# Nanobody design against dihydrodipicolinate reductase

Target, dihydrodipicolinate reductase from *Pseudotabrizicola algicola*: MIESGESPYFSGTDPDLADAFHDFSKESMMRITWLFVCGFILCLSQPALSQSTKAMTAEQMAAMTSNGVTLTLGGPGMGYKGSLELTKDGKGKGSAVTDAGQKISISGTWRLNGNMFCRTWRDLDGGKEVCETWHPISSRSVEVYNGKSKLGVNSW

Starting nanobody, numbered sequentially rather than by an antibody scheme: QVQLQESGGGLVQPGGSLRLSCAASGLDASFRIFSWYRQAPGKERELVATTGTRSTSAQYADSVKGRFTISRDNAKNTVSLQMNSLKPEDTAVYYCNLLRFYFYSLKYYWGQGTQVTVSS

Computed backbone of the complex, before any changes:
């Protein structure tokens, strides 16, 4: 038993979903139902294949970061949300808040090492530098790797 | 493997004090946010106090502000909750919580809980 049953997101096979459209005269569930119907139709018409592209080249990384960039942190289903500003002087500063209200402050430095984004966030990873390769998955998002290990997704 | 062990709960009269302690083991140098949650009978679990990151000050639920103080000893990997001026409505199971934030993900760890009862 990992948690009590009030997760903010549904974890798959919930048998009450089969009965839901008889009981869903409630106003808040109508919004959820509409979103599912629209998303479901669009998903069925597309092959959903998660593909890792090539890592950004050193030139692509430099072009993206040369004037600074603000990254979106977290989002739906991740349990936190916030932002991180990377400035061209090699500094980073940001903040996030968890769904429970815990505040996270991020500050430190970053640099490019070839095609790798290397960052040192004061309060993360024991203060050690972590180097990442960024692999585009859309015009404004990348999958993030350290070697073969997928770390997550950045977006902006 | 991360383990959290709470201690210091018990029965106390209104107006009294208790100090809860939580020892964490199995941690590496990853960043850690310690929190205390509580769950009273018939109520949802609620955040009581949290350390936040190093560059943020501790935060408290409005119902305990000024009476409770969270503190941490990073060398010993412990967090404490000093609870003063206790009221019957503070009666609950108190849970130590550890949040590890790895920039791209969260991981929560929970203790087993310790009972605090404020009654005459």
């Amino acid at each position: 038993m990992i948690e009590s049953g009030e997760s903010p997101y549904f974890s798959g096979t919930d048998p009450d979903l089969a009965d839901a459209f008889h009981d869903f005269s409630k106003e808040s569930m109508m919004r959820i139902t509409w979103l599912f119907v629209c998303g479901f139709i669009l998903c069925l018409s597309q092959p959903a294949l998660s593909q890792s592209t090539k890592a950004m080249t050193a030139e692509q990384m430099a072009a993206m970061t040369s004037n600074g960039v603000t990254l979106t942190l977290g989002g739906p289903g991740m349990g936190y949300k916030g932002s991180l500003e990377l400035t061209k002087d090699g500094k980073g500063k940001g903040s996030a808040v968890t769904d429970a209200g815990q505040k996270i402050s991020i500050s430190g430095t970053w640099r490019l090492n070839g095609n790798m984004f290397c960052r040192t966030w004061r309060d993360l990873d024991g203060g050690k530098e972590v180097c990442e390769t960024w692999h585009p998955i859309s015009s404004r998002s990348v999958e993030v790797y350290n070697g073969k290990s997928k770390l997550g997704v950045n977006s902006w | 493997q991360v383990q959290l062990q709470e201690s210091g709960g018990g029965l106390v009269q209104p107006g009294g004090s208790l100090r809860l302690s939580c020892a964490a083991s199995g941690l590496d140098a990853s960043f850690r946010i310690f929190s205390w949650y509580r769950q009273a009978p018939g109520k949802e679990r609620e955040l009581v106090a949290t350390t936040g990151t190093r560059s943020t000050s501790a935060q408290y639920a409005d119902s305990v502000k000024g009476r409770f103080t969270i503190s941490r000893d990073n060398a010993k990997n412990t967090v404490s909750l000093q609870m003063n001026s206790l009221k019957p409505e503070d009666t609950a199971v108190y849970y130590c919580n550890l949040l590890r934030f790895y920039f791209y993900s969260l991981k929560y760890y929970w203790g087993q809980g310790t009972q605090v009862t404020v009654s005459s």

All structures and binding effects here are computed predictions, not measurements.

## Design 1

How does L99→I/F101→P affect predicted binding, with the starting nanobody as the template?

Result: Unfavourable; predicted binding suffers greatly. In CDR3, L99 grazes target T98 and Q102, while F101 rests against target Y80, I104 and L124. The variant has no reliable pose. Proline removes the aromatic ring and constrains the backbone, but either mutation could be responsible.

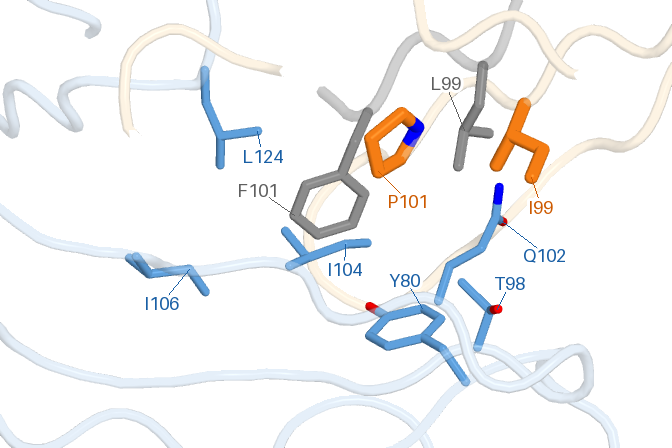
L99→I/F101→P near target Y80, Q102, I104 and L124, with old side chains gray, new ones orange and target residues blue. Only one of the repeated predictions is pictured each time, with dashes for its possible hydrogen bonds; the text goes by what most predictions agree on, which may be fewer bonds.

## Design 2

If the template acquires Y108→I, which way does predicted binding move?

Result: Sharply downward. Y108 in CDR3 hydrogen-bonds to target Q102. Isoleucine has no polar group to do this, which may explain why no dependable pose emerges.

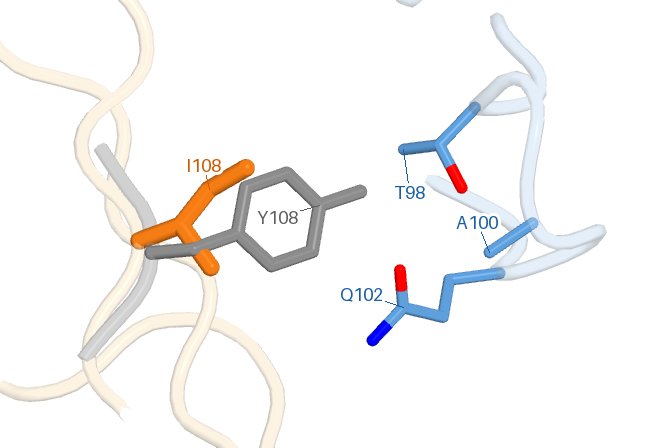
Y108→I overlaid on the template's pose, beside target T98, A100 and Q102.

## Design 3

Is the A29→L/Y104→W variant predicted to bind less well than the template?

Result: Yes, far less well. The backbone of CDR1's A29 hydrogen-bonds to that of target G126. Y104 in CDR3 nestles among target V144 and L151 to N154, hydrogen-bonding to target E132 and N154. The variant cannot be placed with confidence. Tryptophan is bulkier and lacks the hydroxyl, though its effect is not separated from leucine's.

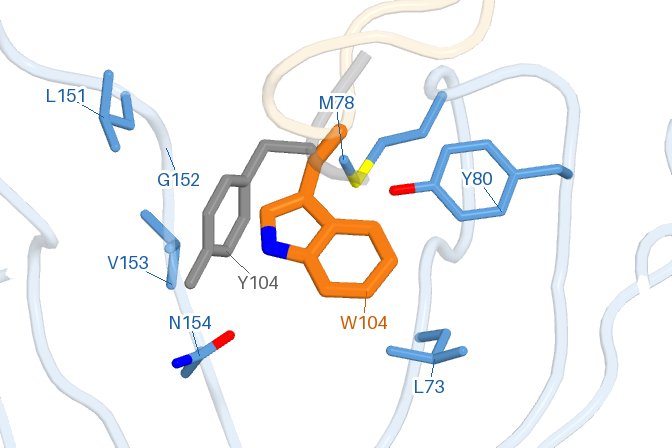
Y104→W overlaid on the template's pose, near target Y80, L151 and N154.

## Design 4

Is T56→I a predicted improvement over the template?

Result: No, it is a large step backward. T56 in CDR2 only brushes target K103 and S105, yet isoleucine leaves the pose uncertain. Such light contacts do not explain the loss.

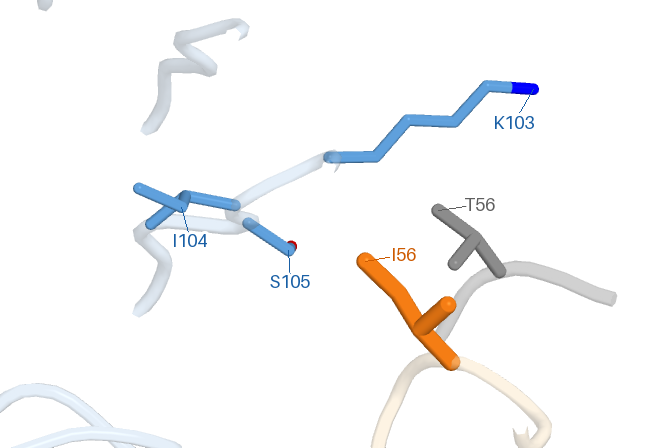
T56→I beside target K103, I104 and S105.

## Design 5

Is predicted binding better, worse or the same with F31→Y/S35→Y?

Result: Much worse. In CDR1, F31 lies against target D123 and L124, and S35 hydrogen-bonds to target Q102. No credible pose remains. Tyrosine may be too large for serine's place, although the hydroxyl added at 31 could also matter.

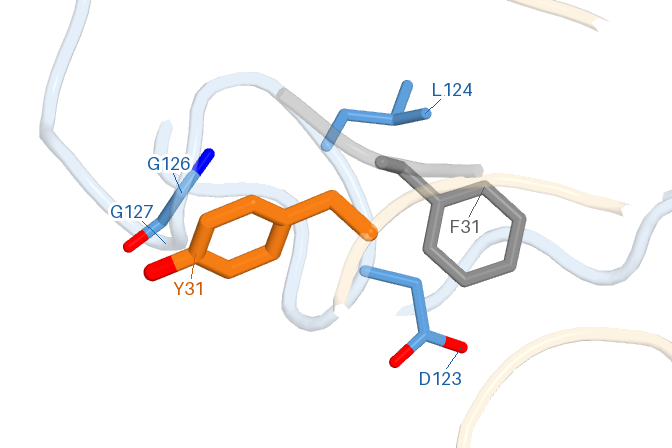
F31→Y overlaid on the template's pose, near target D123, L124 and G126.

## Design 6

Consider T53→R. Does it raise, lower or preserve predicted binding?

Result: It lowers it greatly. T53 in CDR2 sits against target I104 and hydrogen-bonds to the backbone of target S105. Arginine yields no reliable pose, perhaps because a long, charged side chain fits poorly so close to the strand.

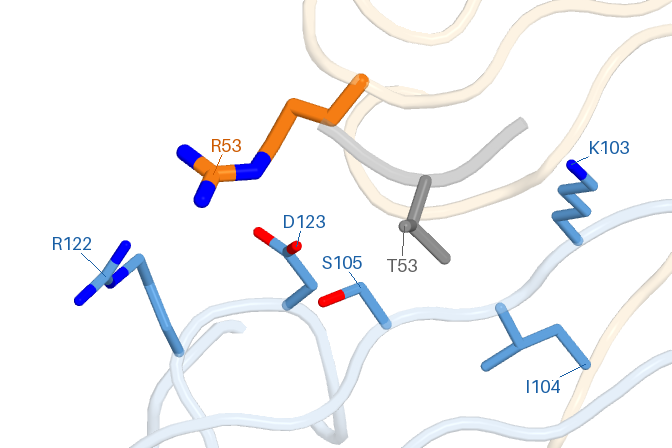
T53→R overlaid on the template's pose, near target I104, S105 and D123.

## Design 7

What is the predicted effect of F31→E/S35→T on binding?

Result: Strongly unfavourable. The modelled pose becomes unreliable. Glutamate replaces a ring with a negative charge near acidic target D123, while threonine's extra methyl could disturb the hydrogen bond to target Q102. Neither mutation is tested alone.

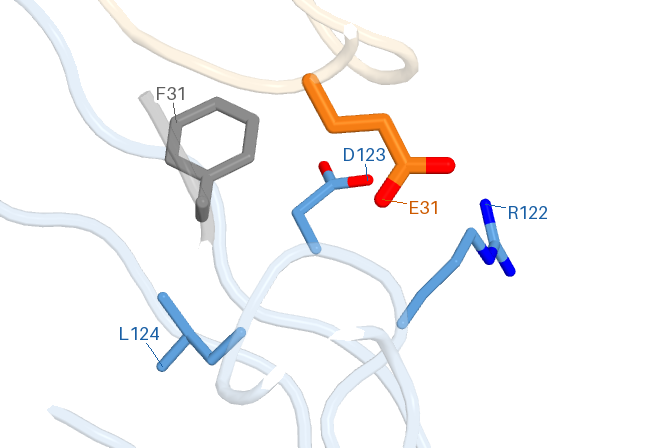
F31→E overlaid on the template's pose, beside target R122, D123 and L124.

## Design 8

Suppose the template gains F101→N. Where does predicted binding go?

Result: Steeply downward. Small, polar asparagine replaces the ring lying on target Y80, I104 and L124, and no convincing pose is found. Together with the proline variant, this suggests that the patch needs a large hydrophobic partner.

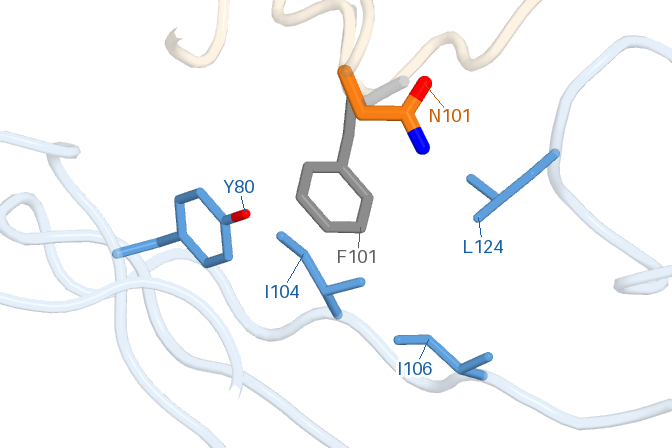
F101→N overlaid on the template's pose, among target Y80, I104, I106 and L124.

## Design 9

Would R54→S be expected to bind less well than the template?

Result: No, it is predicted to bind better. R54 in CDR2 hydrogen-bonds to target D123 through its backbone. Serine makes no lasting contact, and binder L106 loses touch with target G79, so the contacts do not explain the gain. This design becomes the template.

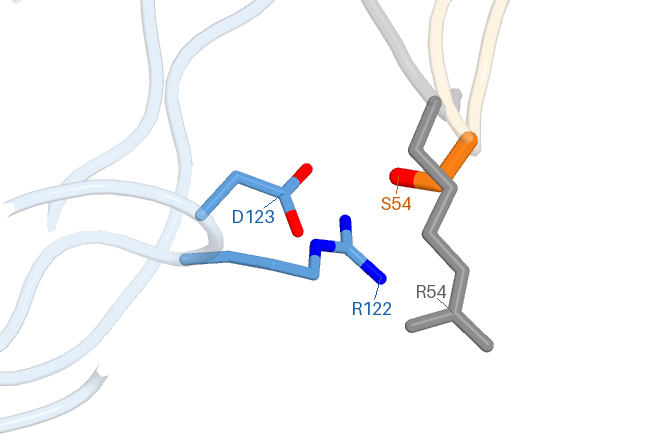
R54→S beside target R122 and D123.

## Design 10

Does I33→L improve on the template's predicted binding?

Result: No, it falls far behind. I33 in CDR1 lightly touches target Q102, K103 and I104, and leucine gives no trustworthy pose. The two side chains are isomers, so branching rather than size may matter.

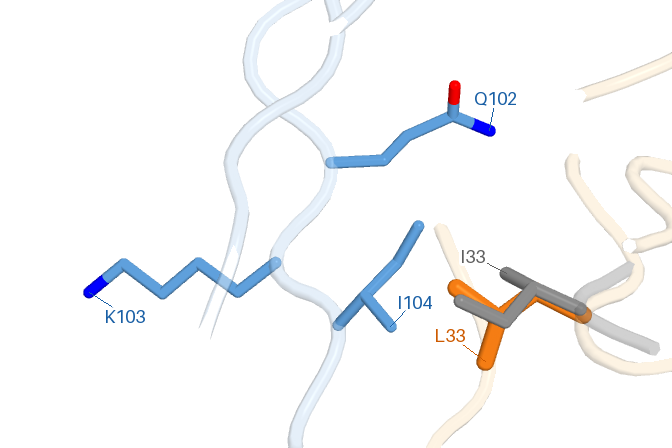
I33→L overlaid on the template's pose, beside target Q102, K103 and I104.

## Design 11

Is A29→V predicted to be better than, worse than or the same as the template?

Result: Far worse. A29 skims target D123, D125 and G126, whereas valine holds no contact and the pose shifts. Binder F31 trades target D123 and L124 for G126, and binder F101 leaves target I106. New contacts from binder L47 to target Q102 and binder L99 to target I104 evidently do not compensate.

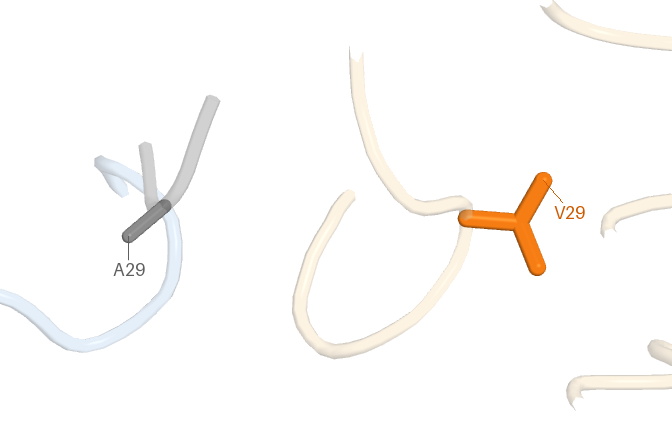
A29→V, with the template laid onto the new pose and no target residue close enough to draw.

## Design 12

Take A29→S/Y108→N. Is predicted binding raised, lowered or preserved?

Result: Greatly lowered. The model settles on no dependable pose. Serine adds polarity beside the target loop containing G126, and asparagine may be too short to replace Y108's hydrogen bond to target Q102. Either could be the cause.

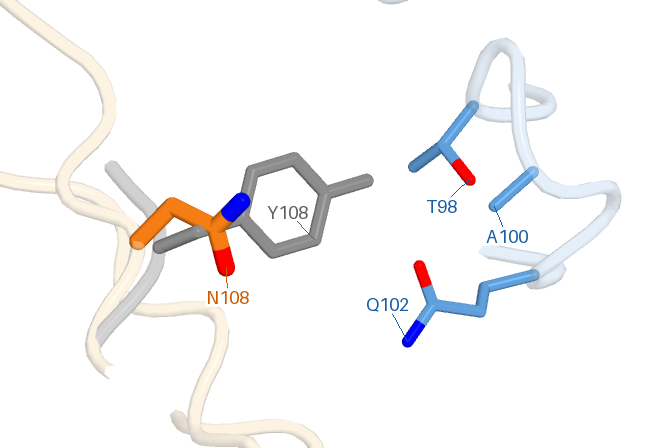
Y108→N overlaid on the template's pose, near target T98, A100 and Q102.

## Design 13

Characterise the predicted effect of G52→Q on binding.

Result: Favourable; predicted binding improves. G52 in CDR2 has no persistent contact. Glutamine lies against target I104 and S105 and hydrogen-bonds to target D123 and the S105 backbone, plausibly tying strand and loop together.

The pose shifts. Framework residues Y37 and L47 meet target Q102, and Y37 hydrogen-bonds to the target A100 backbone. Binder F101 and F103 leave target I106, and binder Y104 leaves target V153. This design is the new template.

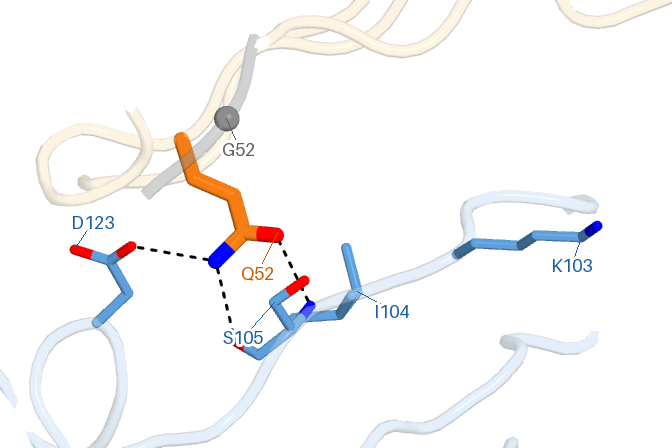
G52→Q near target I104, S105 and D123, with the previous template laid onto the new pose.

## Design 14

If R32→L enters the template, which direction does predicted binding take?

Result: Downward. R32 in CDR1 hydrogen-bonds to the target R122 backbone and rests against target D123. Leucine keeps neither contact, suggesting that this acidic loop prefers a long, positively charged donor. Binder Y108 gains a hydrogen bond to target Q102, but binder L99 loses target I104.

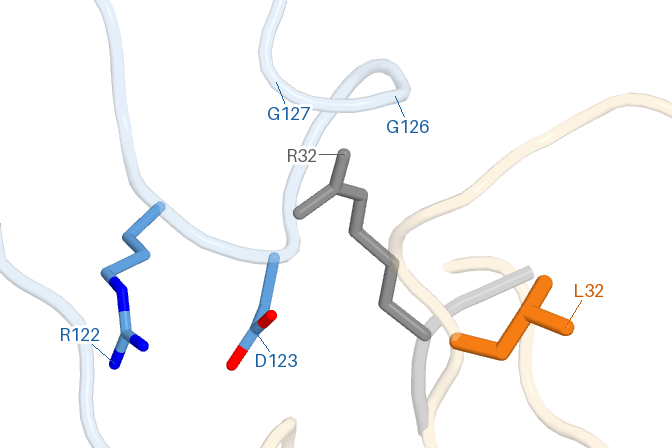
R32→L near target R122, D123 and G126.

## Design 15

Is I33→L predicted to bind less well than the template, which now carries Q52?

Result: Yes, much less well. I33 now presses on target I104 and D123; leucine keeps I104 but swaps D123 for Q102. The pose moves, breaking hydrogen bonds from binder Q52 to target D123 and between the backbones of binder F101 and target D125. Binder F31 and F101 find other contacts, apparently too little to compensate. Again, branching seems to matter.

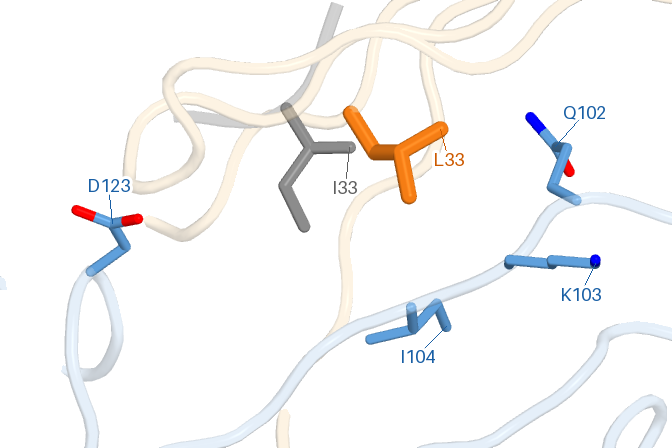
I33→L beside target Q102, K103, I104 and D123.

## Design 16

Is F103→N/S105→R a predicted improvement over the template?

Result: Yes, an improvement. In CDR3, F103 contacts target L73, L84, R119, W121 and L124, and its backbone hydrogen-bonds to target Y80. In the shifted pose, N103 touches target L151 and its backbone bonds to target D125, while binder Y104's backbone takes over the bond to Y80. Binder F101 loses target A96.

Binder S105 grazes target G5 to S7, whereas arginine has no stable contact. The rearranged loop may fit better, but neither mutation can be credited alone. Both are kept.

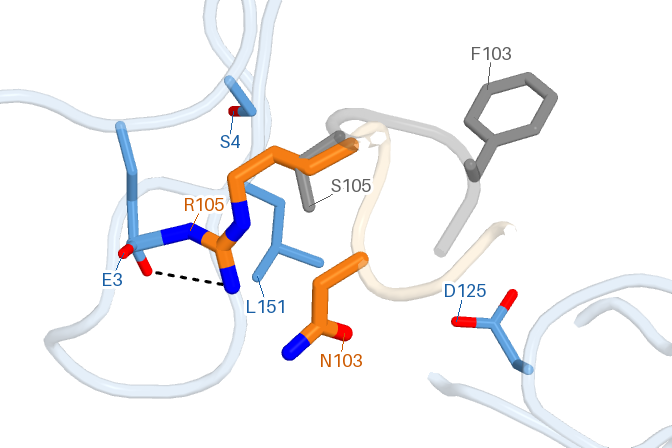
F103→N/S105→R near target E3, S4, D125 and L151, with the previous template laid onto the new pose.

## What the predictions favour

The best design carries G52→Q/R54→S/F103→N/S105→R. It has a confidently modelled interface and is predicted to bind far better than the starting nanobody.

Final sequence: QVQLQESGGGLVQPGGSLRLSCAASGLDASFRIFSWYRQAPGKERELVATTQTSSTSAQYADSVKGRFTISRDNAKNTVSLQMNSLKPEDTAVYYCNLLRFYNYRLKYYWGQGTQVTVSS

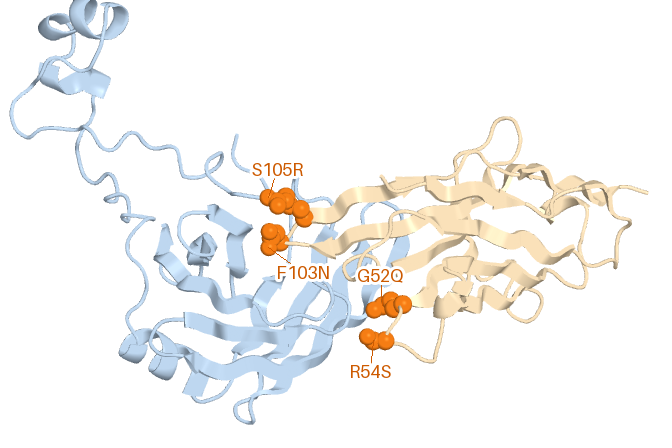
The final complex, with the target pale blue, the binder pale orange and changed side chains as orange spheres.

The predictions favour polar partners around target D123. Binder R32 forms a salt bridge with it, Q52 links it to target S105, and S54 hydrogen-bonds to it in the final model. Target Q102 also takes hydrogen bonds, from binder S35, Y37 and N97.

Hydrophobic surfaces appear to want particular shapes: binder I33 against target I104, and binder F101 over target Y80 and L124. Binder tyrosines combine packing with hydrogen bonding, Y104 at target E132 and N154 and Y108 at target T98 and A100. Binder position 103 needs no aromatic ring, at least alongside R105.

The predictions argue against leucine at binder position 32 or 33, arginine at 53, asparagine at 101 and isoleucine at 108. Even lightly contacting binder residues deserve caution, since A29→V and T56→I each bring a large predicted loss.